# Tuning a minibinder against Methyltransferase type 11

The target was Methyltransferase type 11: MPYNVIEFESEEYPEFQTKGFAAKYIFPFAEEVLKGKGLDIGCSKKEWSFPGSMPIDLIFDDEWHAMNLPDEKFDYIFSSHCLEHLNDWVRVLDYWSTKIKTNGVLFLYLPHYSQKYWRPWNNNKHVNILTPEILRDYLKANNWNKILISGKDLYNSFAVCAEKGHYD

The starting binder was this 82-residue design: MEEEILAIVGDKEKAKKVLKIFARAFRSLVINGIPEIDKEIRKEVFEELKKAIKEEVGIDDEKLLDELANLFLKAFNFLSSN

All structures, and all verdicts on whether binding rose, fell or held steady, came from computation rather than measurement.

## Helix 2, helix 4 and the C-terminal loop

The first mutant, with the binder replacements F26→L and N77→Q, was predicted to bind far worse than its parent, the best design so far. In the parent, F26 on helix 2 lay among the target's hydrophobic F29, V33, F107 and L148, while loop residue N77 formed a backbone hydrogen bond with target G151. The mutant could not be placed reliably on the target. Leucine may have underfilled the ring's space, although glutamine could also have contributed.

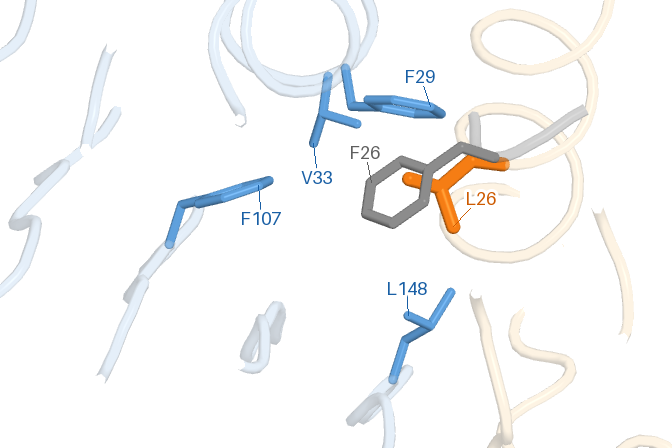
F26→L beside target F29, V33, F107 and L148, with the old side chain gray, the new one orange and the target's residues blue. Here and below, any dashes link polar atoms that lie close in one sampled model; the discussion ignores those that don't recur across predictions.

Pairing V45→T in helix 3 with L73→F in helix 4 gave far better predicted binding. Neither position touched the target consistently before or after, but binder K74 gained a contact with target L154. A shift in the binder's internal packing may have repositioned helix 4, though the contacts alone did not explain so large a gain. This mutant became the parent.

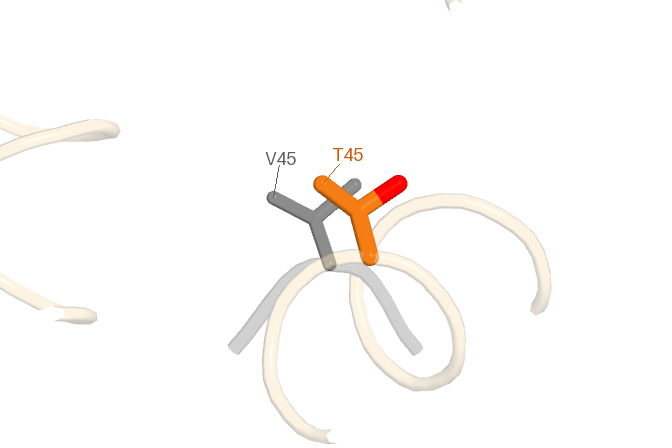
V45→T, with no target residue near enough to be drawn.

With A23→E and F78→N, the binder was predicted to bind far worse. A23 on helix 2 had sat against target F29 and E32, and F78 in the loop against target L148 and S150. No dependable complex emerged for the mutant. Glutamate would have brought a negative charge near target E32, while asparagine would have offered little to target L148, so either could have been costly.

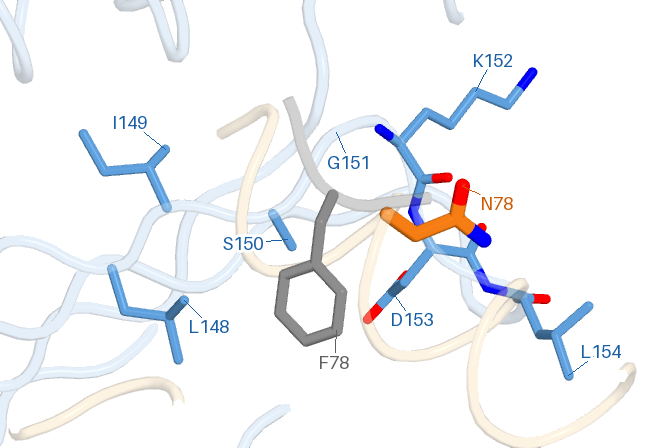
F78→N, overlaid on the parent's pose, beside target residues L148 through L154.

The mutant carrying L19→F and F76→K was expected to bind far worse. In the parent, L19 on helix 2 met target P28 and F29, and F76 on helix 4 met target I26, F29 and S150 while bonding to the backbone of target G151. The mutant's position was uncertain. Burying a lysine charge among nonpolar groups was a likely penalty, which left the effect of the larger residue at 19 unknown.

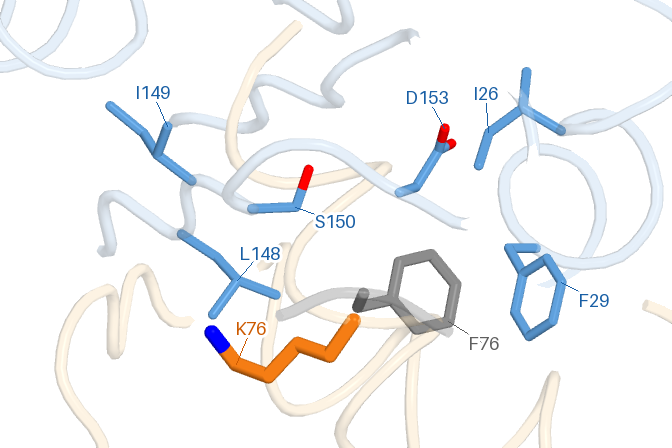
F76→K, overlaid on the parent's pose, near target I26, F29, L148 and S150.

A23→Y together with A75→I made predicted binding far worse. Both alanines had rested directly against the target, A23 at its F29 and E32, and A75 on helix 4 at its L154, with which it also shared a backbone hydrogen bond. The new contacts could not be read with confidence. A methyl group allows a close approach, and bulkier side chains may have held the proteins apart.

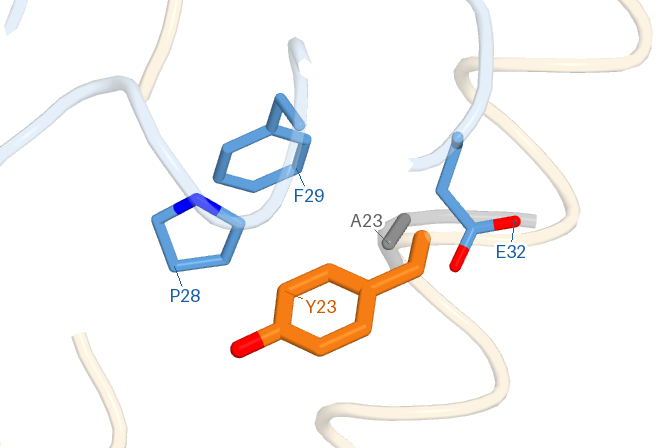
A23→Y beside target P28, F29 and E32.

Next came K74→M and F78→W, a pair predicted to bind far worse. Methionine lost the lysine's contact with target L154, whereas tryptophan still reached target L148 and S150. The lost contact may have mattered, or the larger ring may have fitted poorly despite keeping the same neighbours.

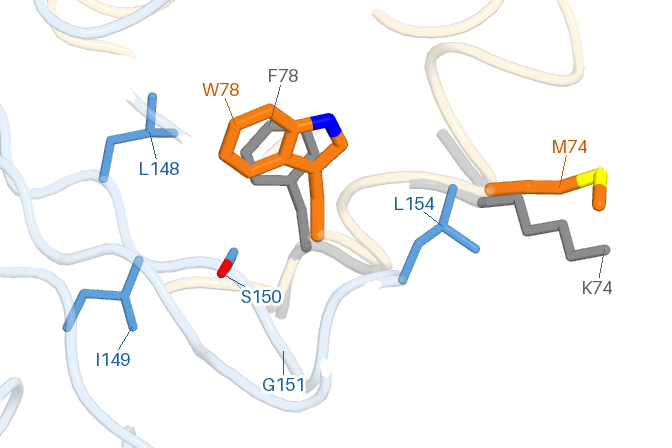
F78→W and K74→M with target L148, S150, G151 and L154.

Combining F26→Y with A75→V yielded a design modelled to bind far worse. Tyrosine retained target F29, V33, F107 and L148 as partners, and valine kept both the contact and the backbone bond with target L154, so the contacts did not explain the drop. A hydroxyl in nonpolar surroundings was one possible cost; another was valine's branching near the backbone, which helices tend to disfavor.

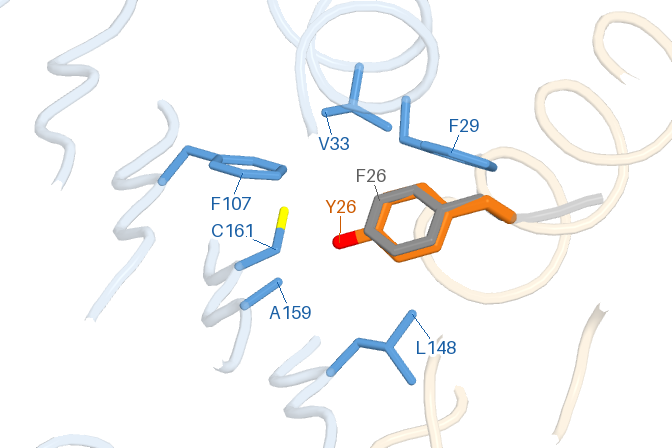
F26→Y among target F29, V33, F107, L148, A159 and C161.

For F26→M with F78→N, the prediction was far worse binding. The parent's two phenylalanines had both touched target L148, one from helix 2 and one from the loop. Without them the model found no convincing arrangement, suggesting that flexible methionine, polar asparagine or both were poor substitutes for a flat hydrophobic ring.

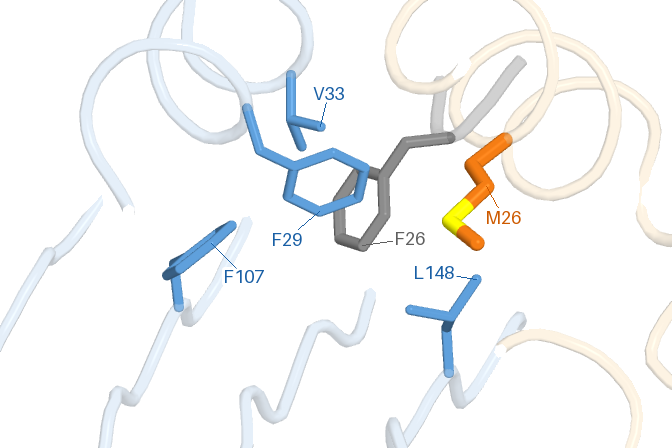
F26→M beside target F29, V33, F107 and L148.

## The loop after helix 2 and the helical contacts

A mutant with P35→T and K74→Y was predicted to bind better. In the loop after helix 2, proline had only grazed target I147, and threonine brushed both I147 and K140 of the target. Tyrosine at 74 kept the contact with target L154, plausibly giving that leucine a broader surface than lysine had. Their contributions could not be separated, and both passed into the new parent.

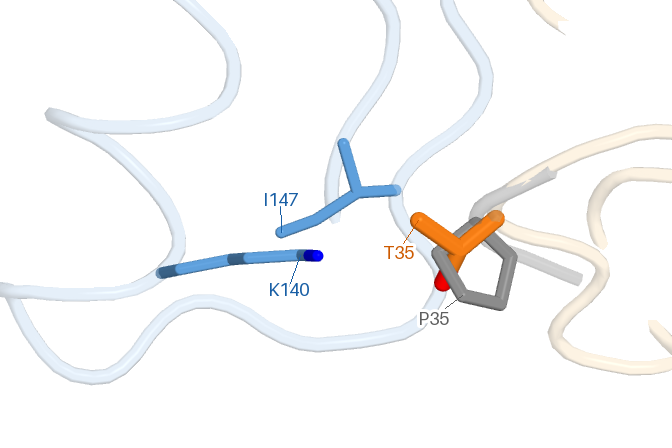
P35→T near target K140 and I147.

Predicted binding was worse with E4→T and V30→A. E4 on helix 1 had touched target L154 and hydrogen-bonded to target Y155, whereas threonine merely skimmed target P2. V30 on helix 2 had nestled against target V33, L148 and C161, which alanine scarcely reached. Both shorter side chains gave up interactions, so either could have explained the decline.

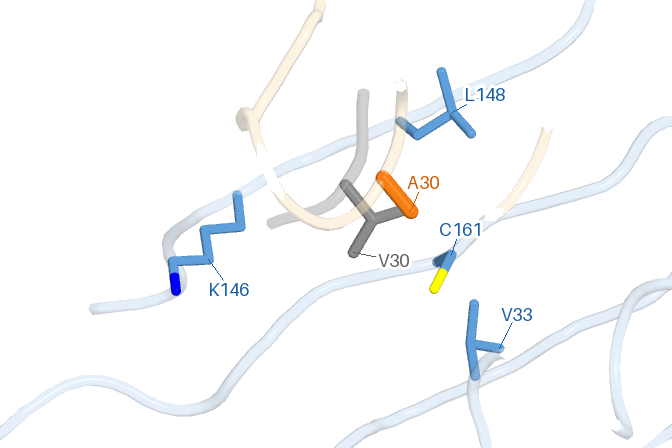
V30→A with target V33, K146, L148 and C161.

The combination of E4→K and A75→M was expected to bind worse. Lysine exchanged the glutamate's contacts with target L154 and Y155 for a salt bridge to target E12, while methionine preserved the alanine's interactions with target L154. Elsewhere, binder M1 and E3 picked up contacts with target Y155, and binder R27 with target V33, but binder L79 lost a backbone bond to target I149. The new interactions apparently did not repay what was disturbed.

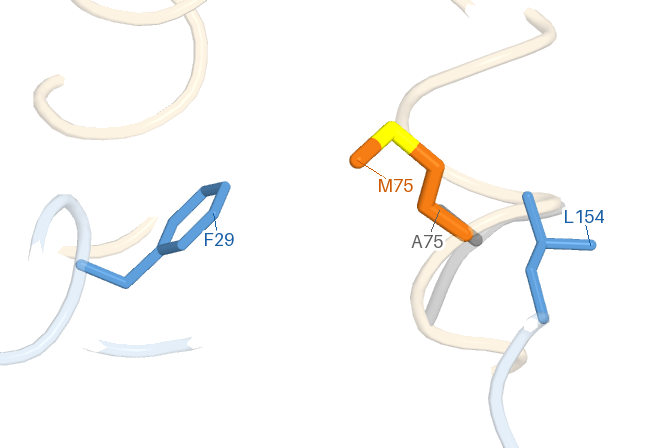
A75→M beside target F29 and L154, with the parent overlaid on the mutant's pose.

Introducing A23→I and N77→S led to far worse predicted binding. The parent's A23 had fitted against target F29 and E32, and its N77 against target G151, but the mutant had no trustworthy placement. Isoleucine is nonpolar, so any trouble at 23 probably came from bulk. Serine could in principle have kept the backbone bond, though it may have altered the loop's shape.

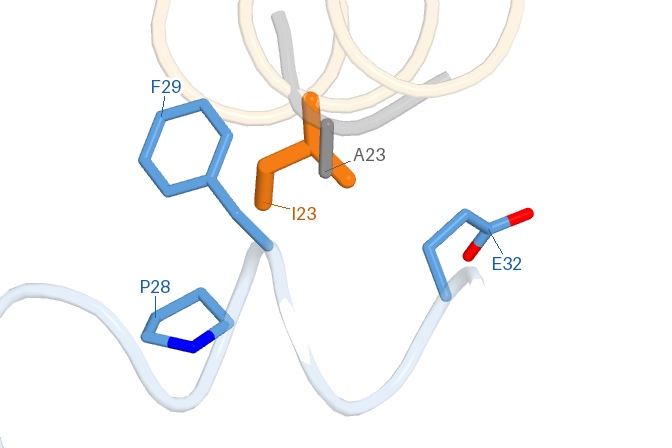
A23→I beside target P28, F29 and E32.

Two replacements on helix 2, A23→H and R27→H, were together predicted to make binding far worse. R27 had lain along target E32 and hydrogen-bonded to its backbone, one turn from A23. The mutant complex was too uncertain to interpret. Histidine may have been too large for position 23, too short to reproduce the bond from 27, or both.

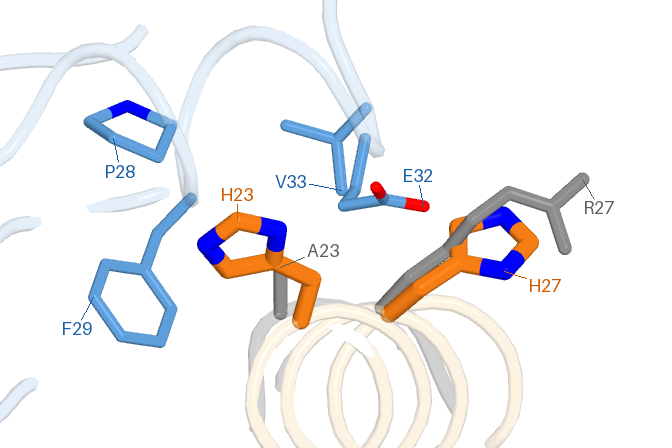
A23→H and R27→H with target P28, F29, E32 and V33.

## The binder's C-terminal segment and helix 1

With F46→K in helix 3 and S80→P in the C-terminal loop, the design was predicted to bind better. Neither site made lasting contact with the target in either design. Elsewhere, binder M1 switched its backbone hydrogen bond from target Y155 to target Y3 and gained contact with target Y25, while binder L6 reached target P2. Binder E36 lost a salt bridge to target R136. Proline may have stiffened the loop, or lysine may have changed how the helices settled. Both were carried forward in the new parent.

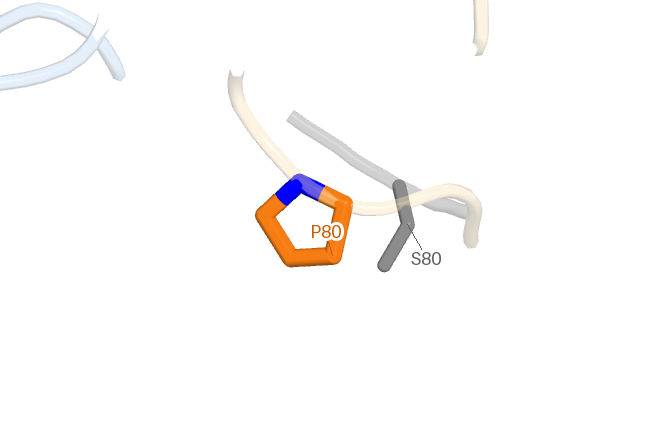
S80→P, with no target residue near enough to be drawn.

The mutant bearing A75→N and N77→D was computed to bind far worse. N75 touched target D153 and L154 and still bonded to the latter's backbone, but the alanine's backbone-to-backbone bond was gone. D77 kept its backbone bond to target G151 while losing the accompanying packing, and helix 1 lost contacts with target P2 and Y3. The replacements may have distorted the pairing of the two backbones.

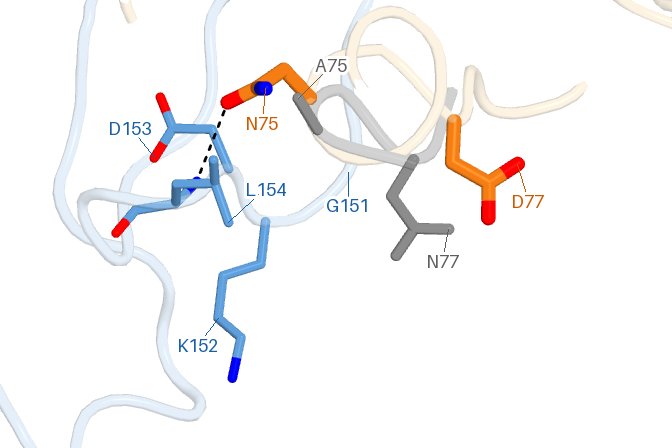
A75→N and N77→D along target G151, K152, D153 and L154.

F76→L with L79→G gave worse predicted binding. Leucine at 76 held on to target F29 and the backbone bond to target G151 but no longer reached target I26 or S150. Glycine gave up the contacts L79 had made with target P132 and R136. Binder M1 returned to target Y155, and binder I31 gained a hydrogen bond to target K146. The loss of nonpolar surface probably outweighed that gain.

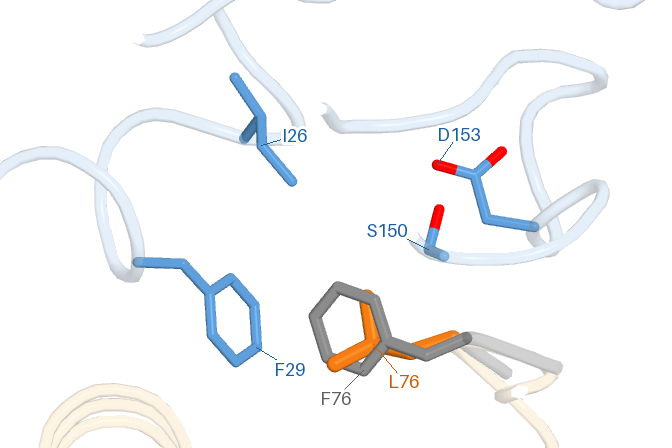
F76→L with target I26, F29, S150 and D153.

When E4→S was joined by I31→V, the mutant was predicted to bind worse. Serine only faintly retained the glutamate's contact with target L154. On helix 2, V31 formed a backbone hydrogen bond to target K146, which isoleucine had hardly touched. Binder M1 left target Y3 and Y25 for Y155, and binder L6 lost target P2, suggesting a looser seating of helix 1.

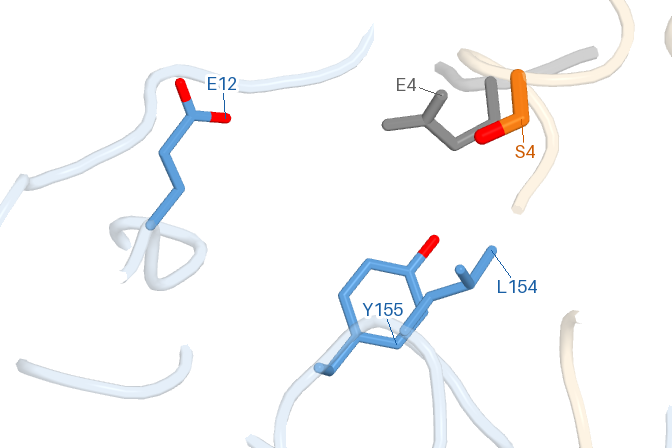
E4→S near target E12, L154 and Y155.

The helix 1 replacements E2→W and E3→F produced a mutant expected to bind worse. E2 had touched only target M1, whereas tryptophan bonded to that residue's backbone and spread across target M1, P2 and Y3. However, phenylalanine only glanced off target Y3, against which E3 had rested, and binder L6 lost target P2. Extra aromatic surface seemed to redistribute contacts without improving the fit.

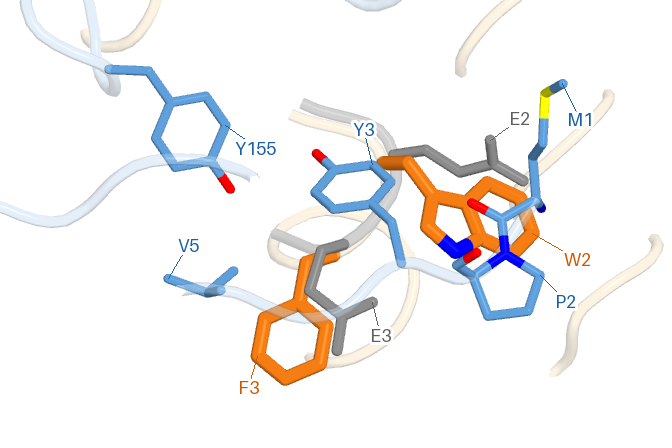
E2→W and E3→F with target M1, P2, Y3, V5 and Y155.

## The interface as a whole

The best design carried V45→T, L73→F, P35→T, K74→Y, F46→K and S80→P. It was predicted to bind far better than the starting design, and its interface was modelled with confidence.

Its sequence was: MEEEILAIVGDKEKAKKVLKIFARAFRSLVINGITEIDKEIRKETKEELKKAIKEEVGIDDEKLLDELANLFFYAFNFLPSN

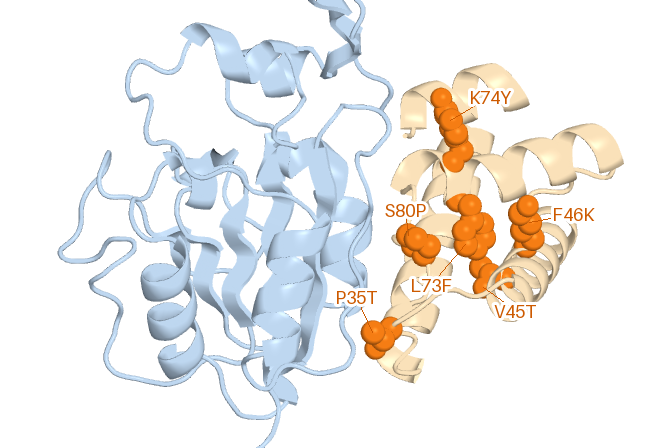
The final complex, with the target pale blue, the binder pale orange and side chains that differ from the start shown as orange spheres.

Because replacements always came in pairs, preferences at single positions remained inferences. The predictions favored a hydrophobic face on binder helix 2, with L19, F22, F26, L29 and V30 covering the patch around target F29, V33 and L148. They also favored phenylalanine at binder positions 76 and 78, leucine at 79, and A75, F76 and N77 arranged to pair with the target's backbone at L154 and G151. Alanine appeared best suited to binder position 23, with K20 and R27 nearby supplying polar partners for target E32.

Every predicted improvement left that core unchanged. The gains came with tyrosine at binder position 74, against target L154, and with replacements at sites that touched the target little or not at all. The predictions argued against enlarging binder A23 or A75, replacing N77 or the glutamates at positions 2 to 4, shortening V30 or L79, or exchanging F26, F76 or F78 for smaller or polar residues. At 26 and 78, even mutants with another aromatic ring fared poorly.